User: The target is the lysozyme inhibitor LprI-like N-terminal domain-containing protein from the Rhizobium/Agrobacterium group.

Target sequence: MTPVSRLIMLAGFGVMSSGHGVLAQALDCKDPKTQSDMTACAVQDFDAADKAMNAQWKITRKVFVEQDATLDDDLKGAEKALLKAQRAWIDYRDGQCEAQGFYVRGGTMEPMEVAACKAEMTKTRTKELKSLAETR

Starting nanobody sequence: QLQLQESGPGLVKPSETLSLTCTVSGGSVSTRYMAWGWIRQPPGKGLEWIGHIDHSGSTKYNPSLENRVTISVDTSKNQFSLKLSSVTAADTAVYYCARVFGKFGWIQHRGQGTLVTVSS

Folding the sequences together gives this model.
Amino acid sequence: MTPVSRLIMLAGFGVMSSGHGVLAQALDCKDPKTQSDMTACAVQDFDAADKAMNAQWKITRKVFVEQDATLDDDLKGAEKALLKAQRAWIDYRDGQCEAQGFYVRGGTMEPMEVAACKAEMTKTRTKELKSLAETR
Amino acid sequence: QLQLQESGPGLVKPSETLSLTCTVSGGSVSTRYMAWGWIRQPPGKGLEWIGHIDHSGSTKYNPSLENRVTISVDTSKNQFSLKLSSVTAADTAVYYCARVFGKFGWIQHRGQGTLVTVSS
Repeated sequence: MTPVSRLIMLAGFGVMSSGHGVLAQALDCKDPKTQSDMTACAVQDFDAADKAMNAQWKITRKVFVEQDATLDDDLKGAEKALLKAQRAWIDYRDGQCEAQGFYVRGGTMEPMEVAACKAEMTKTRTKELKSLAETR
Repeated sequence: QLQLQESGPGLVKPSETLSLTCTVSGGSVSTRYMAWGWIRQPPGKGLEWIGHIDHSGSTKYNPSLENRVTISVDTSKNQFSLKLSSVTAADTAVYYCARVFGKFGWIQHRGQGTLVTVSS
């Protein structure tokens, strides 16, 4: 009697993982179900924007490296200037968006606002990096 | 300079519809790439996003509210509005309108807010 109940209870631990419907419900950013889902979707949007920026960064950096290769040693500096700009821009983005989060400090909206700010600034930066890579 | 001003009744009875209007001056509700949103702060709590509407008329709402919320734009009056149906005491808050940017509503400008009390 009890052995079958124990085995059922152990198989029921697969049922314990059935809480996956509550804990593991797949995030669907076309139909988010909670405020927490909205925040996660905003973070995904930033992650995608950051990935796209880094892909464009590689392209743009290569153009500036190639420019330097056409210059005498005492005239080089294109890649160095671009790198300085990108590092400063990242710090600016992160600081600006943290400051923006204080407009909604202490609420569940704060992490969503920070992520939204970072995503949009990053999308704009990618367009700037693309423009810098265009042949002149 | 852009200004946003909330207007509407400060007192709403339970089960009725809360209706607010935001009047935009120094800018246009039709500004391309911008969206117009509502946020609220219940007494003693943090700010809560309600939703926004972009220049194409596409809306995004807080899922906890989305079955009760409508945001719309009146370009002829340079206004946008919030309707929140079936209100309860939990909907008592200071309501702010905002100009936002991007998919998830990066706040660019915010109004001064208006208190709405839900009470019998």

Expert: All structures and outcomes here are computed, so they reflect predicted interface quality with no measurement behind them.

User: Numbering sequentially along each chain, what does the nanobody mutation I107L do?

Expert: I107L ranks far higher than the start and becomes the best design so far. In CDR3, I107 rests against target E113 and forms backbone hydrogen bonds with target Q100 and E113. Leucine keeps only the bond to E113, while the nanobody's framework residue L47 gains contact with target M109. Moving the side-chain branch away from the backbone may ease the fit, but the contacts don't explain so large a gain.

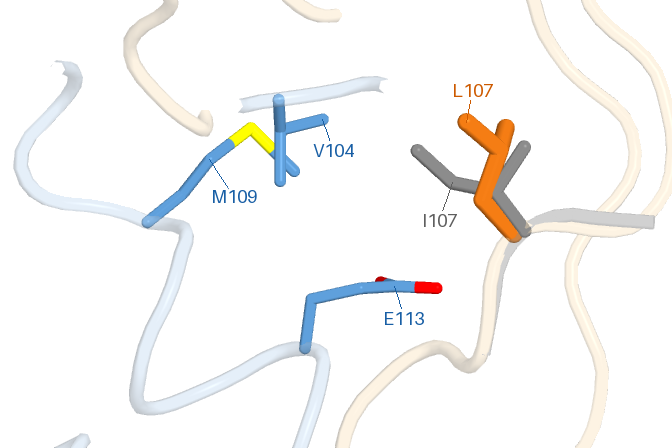
I107L beside target V104, M109 and E113, with the old side chain gray, the new one orange and target residues blue. These views use one predicted model apiece and draw its polar contacts as dashes; the text counts only contacts that most of the models share.

User: With L107 in place, what about F101Q?

Expert: F101Q is predicted to weaken binding greatly, so F101 stays. Either side chain at this CDR3 position lies against target E120. However, nanobody L47 loses target M109, and nanobody K103 loses its backbone hydrogen bond to E120, suggesting that glutamine shifts how the binder sits.

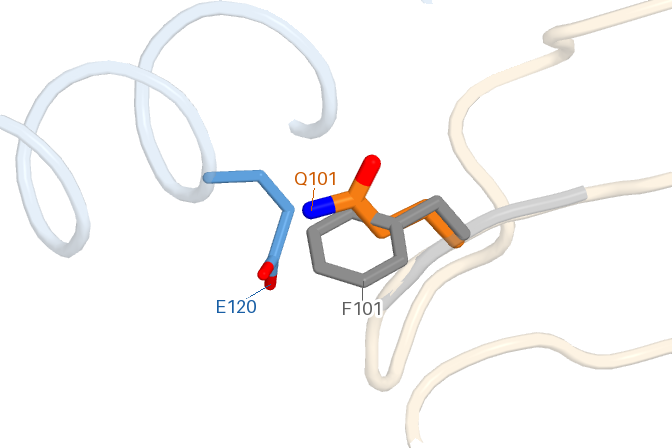
F101Q next to target E120.

User: How do F104Y and W106Y fare together?

Expert: The pair ranks far lower and is dropped. In CDR3, F104 covers the target's helical M38, C41, A42 and D45, while W106 spans target Q100, A116, C117, E120 and M121. With tyrosine at both positions, the model cannot place the nanobody reliably, and neither mutation can be singled out.

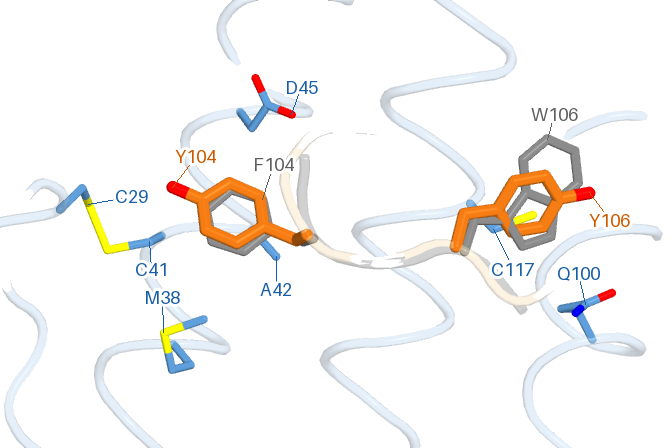
F104Y and W106Y among target M38, C41, A42, D45, Q100 and C117.

User: And F101L with F104L?

Expert: By the model, this design is much less likely to bind than the best so far. Leucines replace the rings that meet target E120 and the patch around target M38, and no dependable binding arrangement emerges. Hydrophobic character alone may be insufficient at one or both positions.

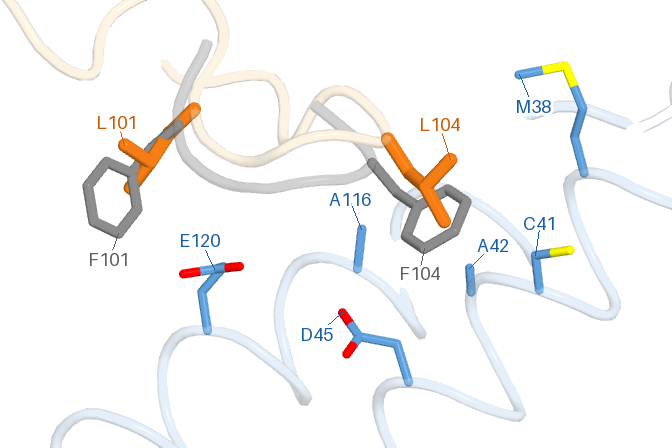
F104L and F101L with target M38, C41, A42, D45 and E120.

User: What happens with G102S and W106Y?

Expert: Predicted binding weakens sharply, and neither is kept. Nanobody G102 only grazes target E120, whereas W106 lies broadly across the helical surface. The mutant's placement is uncertain. Losing glycine's backbone freedom or tryptophan's larger ring could each contribute.

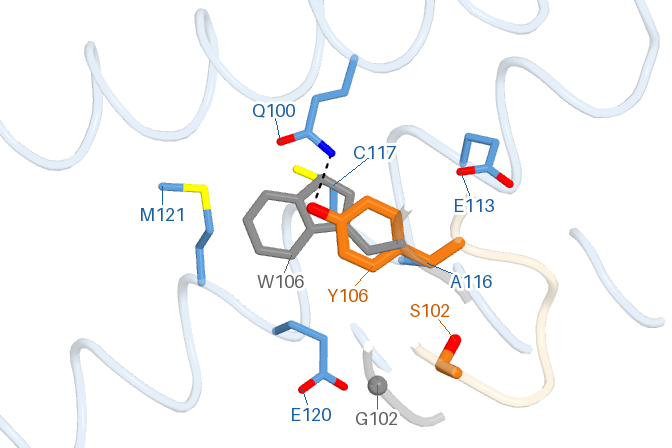
W106Y and G102S near target Q100, A116, C117, E120 and M121.

User: What do Y33D and K60I do?

Expert: Together they rank higher, joining L107 in the best design so far. Nanobody position 33, in CDR1, has no steady target contact before or after. In CDR2, I60 touches target M38 as K60 did, and an uncharged hydrocarbon plausibly suits methionine better. The gain comes despite losing the backbone bond from nanobody K103 to target E120, and could stem from either mutation.

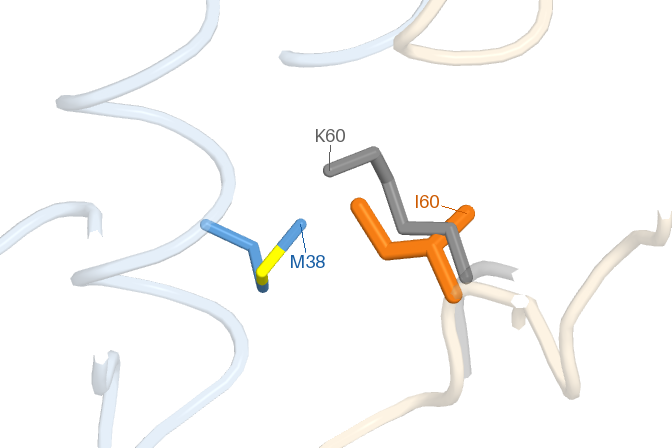
K60I beside target M38.

User: On that background, how about G102H, F104W and G105L?

Expert: This combination ranks far lower and is set aside. The CDR3 glycines only brush the target, G102 at E120 and G105 at E113 and A116, while nanobody F104 now reaches target M112 as well as its earlier patch. Every mutation adds bulk, so crowding is plausible, but the modelled complex is too uncertain to show it.

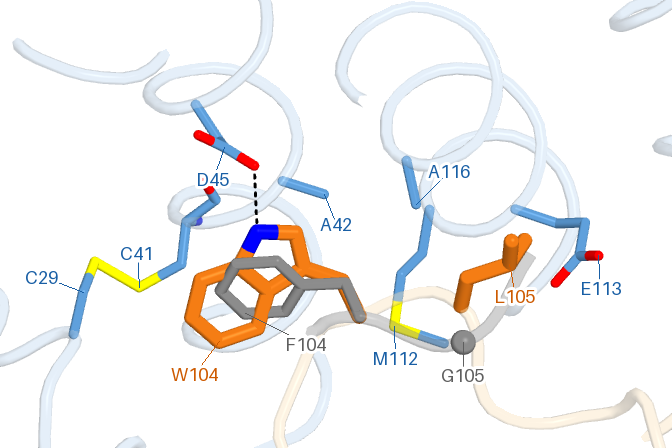
F104W and G105L with target C41, A42, D45, M112, E113 and A116.

User: What does W106F do alone?

Expert: W106F makes binding much less likely, by the model, so W106 stays. Phenylalanine offers a smaller ring with no polar group to the target surface around Q100, C117 and M121, and the nanobody no longer docks convincingly. In this background, being aromatic is apparently not enough.

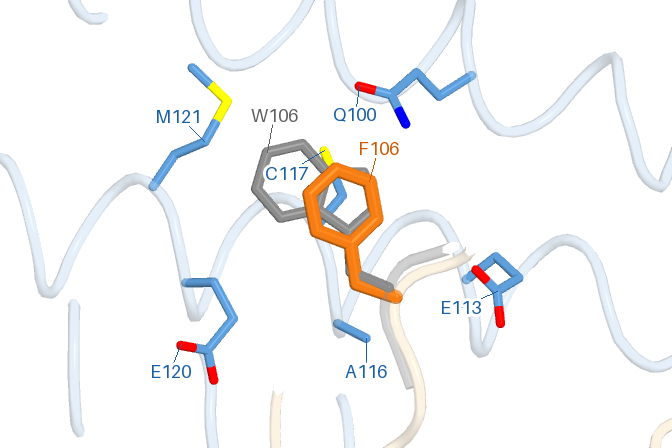
W106F facing target Q100, A116, C117, E120 and M121.

User: How does the design with F101V, F104Y and G105K compare?

Expert: It ranks far below the best design so far. Valine shortens the side chain next to target E120, tyrosine adds a hydroxyl at the target's M38 patch, and lysine puts a long, charged chain where glycine skimmed target E113 and A116. Without a trustworthy structure, the cause remains open.

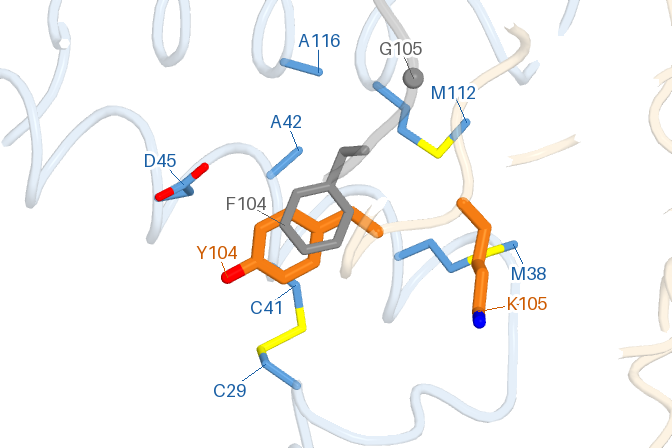
F104Y and G105K near target M38, C41, D45, M112 and A116.

User: And F104Y paired with W106F?

Expert: The pair is predicted to weaken binding substantially and is not carried forward. Nanobody Y104 keeps target M38, C41, A42 and D45 but loses M112. F106 keeps target Q100, A116 and C117 but loses E120 and M121. Nanobody L47 also gives up target M109 and a backbone-to-backbone hydrogen bond with target T108. This thinning across the interface probably accounts for the drop.

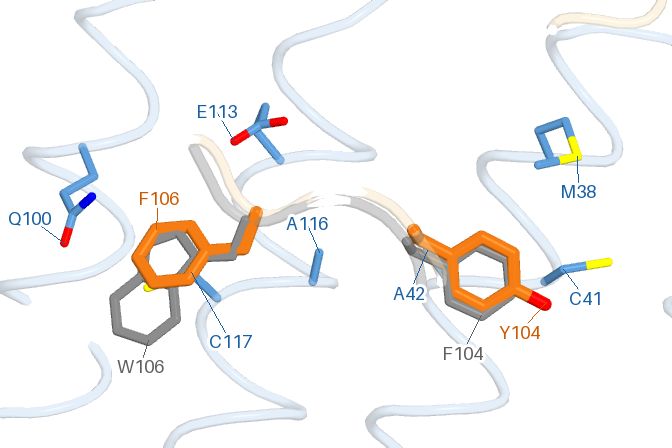
F104Y and W106F beside target M38, C41, A42, Q100, A116 and C117.

User: What about F101K, F104Y and W106Y?

Expert: These are predicted to strengthen binding, and all enter the best design so far. Nanobody K101 lies against target E120, where its positive charge may help, although no salt bridge is modelled. Y104 retains the contacts of F104, and Y106 keeps those of W106 except target M121. Nanobody L107 gains a backbone bond to target Q100, while L47 loses its bond to target T108.

The same tyrosines ranked far lower earlier, so context matters. K101 may be what accommodates them, but that earlier design also lacked D33 and I60.

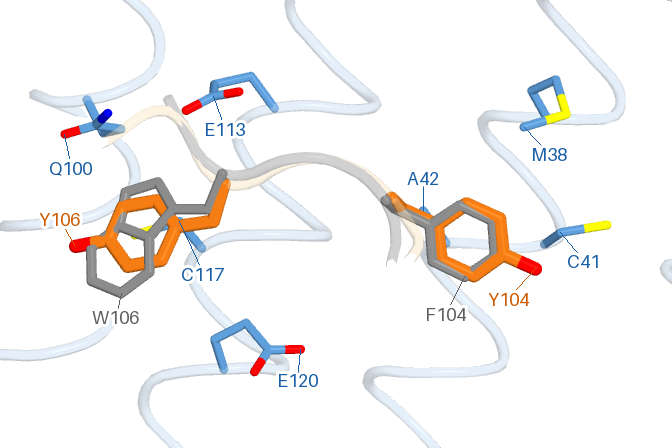
F104Y and W106Y with target M38, C41, A42, Q100, C117 and E120.

User: From there, what does L107K do?

Expert: L107K ranks far lower, so leucine stays. L107 bonds to target Q100 and E113 through its backbone, which lysine could also do in principle, yet the mutant has no reliable placement. A charged side chain may be poorly suited to the neighborhood of target Y103 and V104.

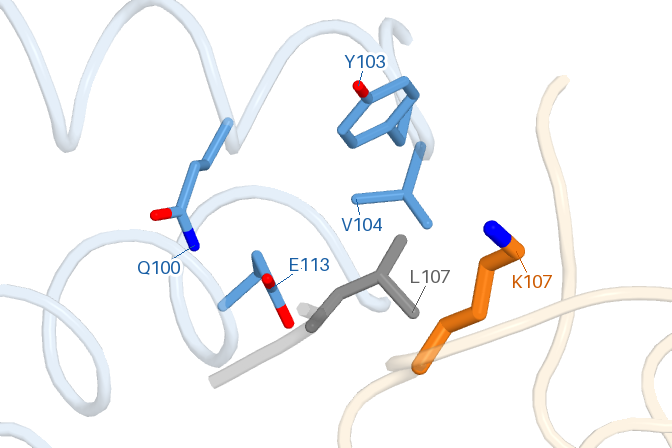
L107K near target Q100, Y103, V104 and E113.

User: How do I60L, K101R and L107Y fare?

Expert: By the model, they leave the nanobody much less likely to bind, and none is kept. L60 still meets target M38. R101 stays against target E120 and adds a hydrogen bond to T124. Y107 preserves its backbone bonds and now presses against target M109 and E113, and nanobody Y106 gains a backbone bond to E113. The contacts don't explain the loss: a richer interface can still rank lower.

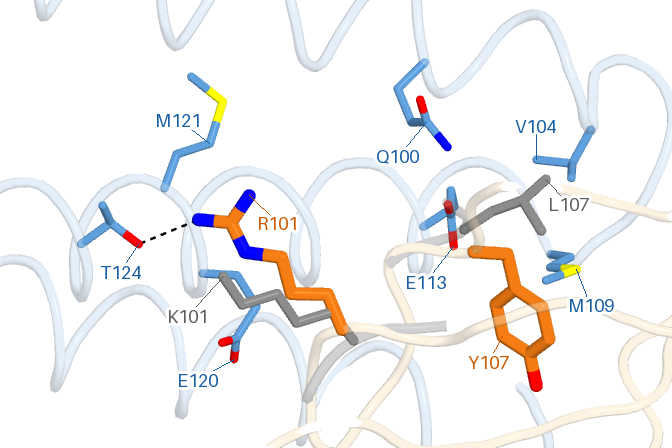
L107Y and K101R with target Q100, M109, E113, E120 and T124.

User: What is the effect of Y104P?

Expert: Y104P greatly weakens predicted binding and is dropped. The tyrosine covers target M38, C41, A42, D45 and M112, and with proline the model finds no convincing complex. Proline removes the aromatic surface and constrains the CDR3 backbone, either of which could be responsible.

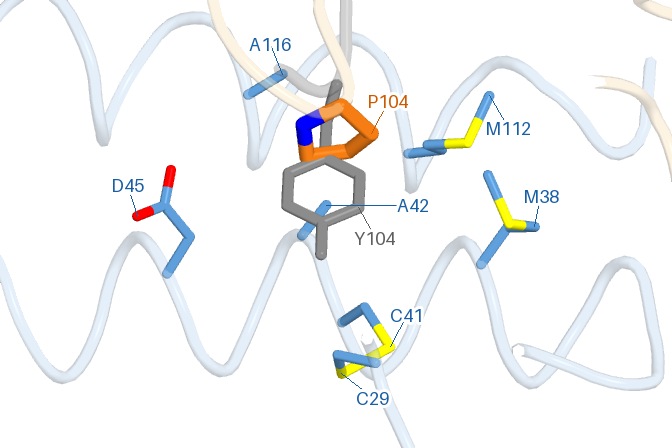
Y104P facing target M38, C41, A42, D45 and M112.

User: And K103S?

Expert: K103S ranks lower, so the lysine remains. Both residues at this CDR3 position make only glancing contact with target E120, but nanobody I60 loses target M38 in the mutant. The effect may be indirect, through the way the loop seats the binder.

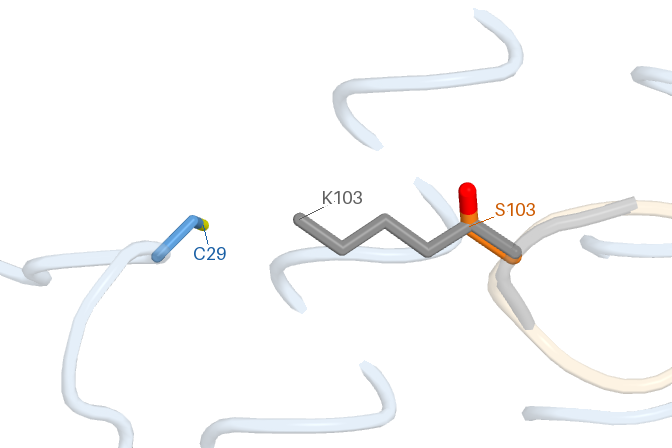
K103S shown with target C29.

User: What happens with I60L, Y106V and L107I?

Expert: This design is less likely to bind than the best so far, by the model. L60 keeps target M38, and V106 reaches the same target residues as tyrosine. I107 retains the backbone bonds and adds contact with target Y103 and E113, but nanobody K101 parts from target E120. That loss or valine's smaller surface may matter, and the result agrees with the earlier preference for leucine at 107, though no mutation is isolated.

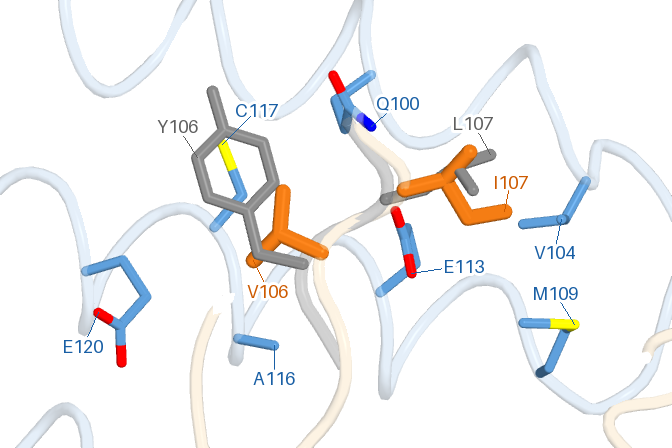
Y106V and L107I among target Q100, E113, A116, C117 and E120.

User: What about K103A with Y106N?

Expert: The pair ranks far lower and is not kept. Alanine trims a lysine that scarcely reaches target E120, and asparagine replaces the ring lying across target Q100, A116, C117 and E120. The new contacts cannot be read with confidence. A small polar residue may cover that surface poorly, but replacing nanobody K103 was also unfavorable on its own with serine.

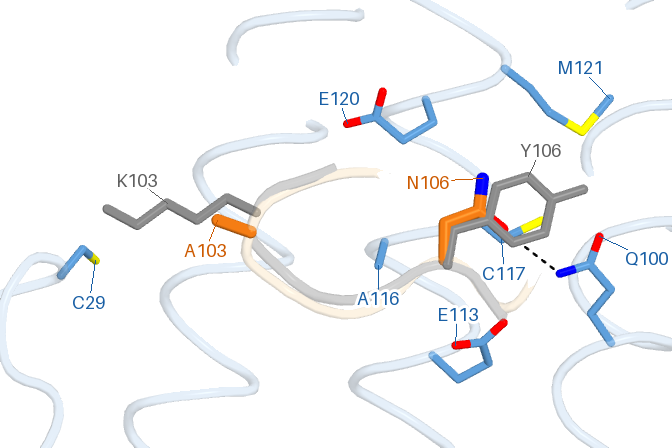
Y106N and K103A near target C29, Q100, A116, C117 and E120.

User: Which design is best overall?

Expert: The design carrying Y33D, K60I, F101K, F104Y, W106Y and I107L ranks highest, far above the start, and its interface is predicted with confidence.

Its sequence: QLQLQESGPGLVKPSETLSLTCTVSGGSVSTRDMAWGWIRQPPGKGLEWIGHIDHSGSTIYNPSLENRVTISVDTSKNQFSLKLSSVTAADTAVYYCARVKGKYGYLQHRGQGTLVTVSS

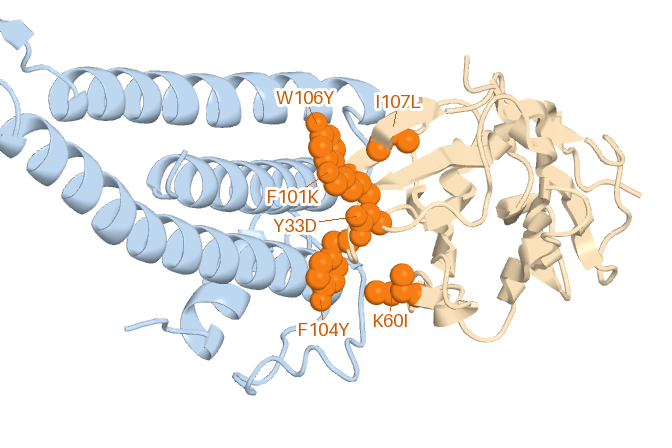
The whole final complex, with the target pale blue, the nanobody pale orange and side chains that differ from the start as orange spheres.

User: What does this target want from a binder?

Expert: The predictions favor a hydrophobic face over the target's methionines. Nanobody I39 meets target M109, W49 meets M38, M109 and M112, and I60 meets M38. Alongside them, nanobody L47 touches target V104, and P63 sits against target P32, K33, T34 and M38. Of these nanobody positions, only 60 is varied here.

In CDR3, they favor a phenyl-sized ring at 104 for the target's M38 patch, and an aromatic with a polar group at 106 for the surface around target C117. These go together with position 101, beside target E120: K101, Y104 and Y106 as a set outrank F101, F104 and W106. Leucine is preferred at 107, where the backbone bonds to target Q100 and E113, and lysine at 103.

The predictions disfavor glutamine at nanobody position 101, proline at 104, phenylalanine at 106 and lysine at 107. They also lean toward keeping G102 and G105, since every design replacing either ranks far lower, though always alongside other mutations.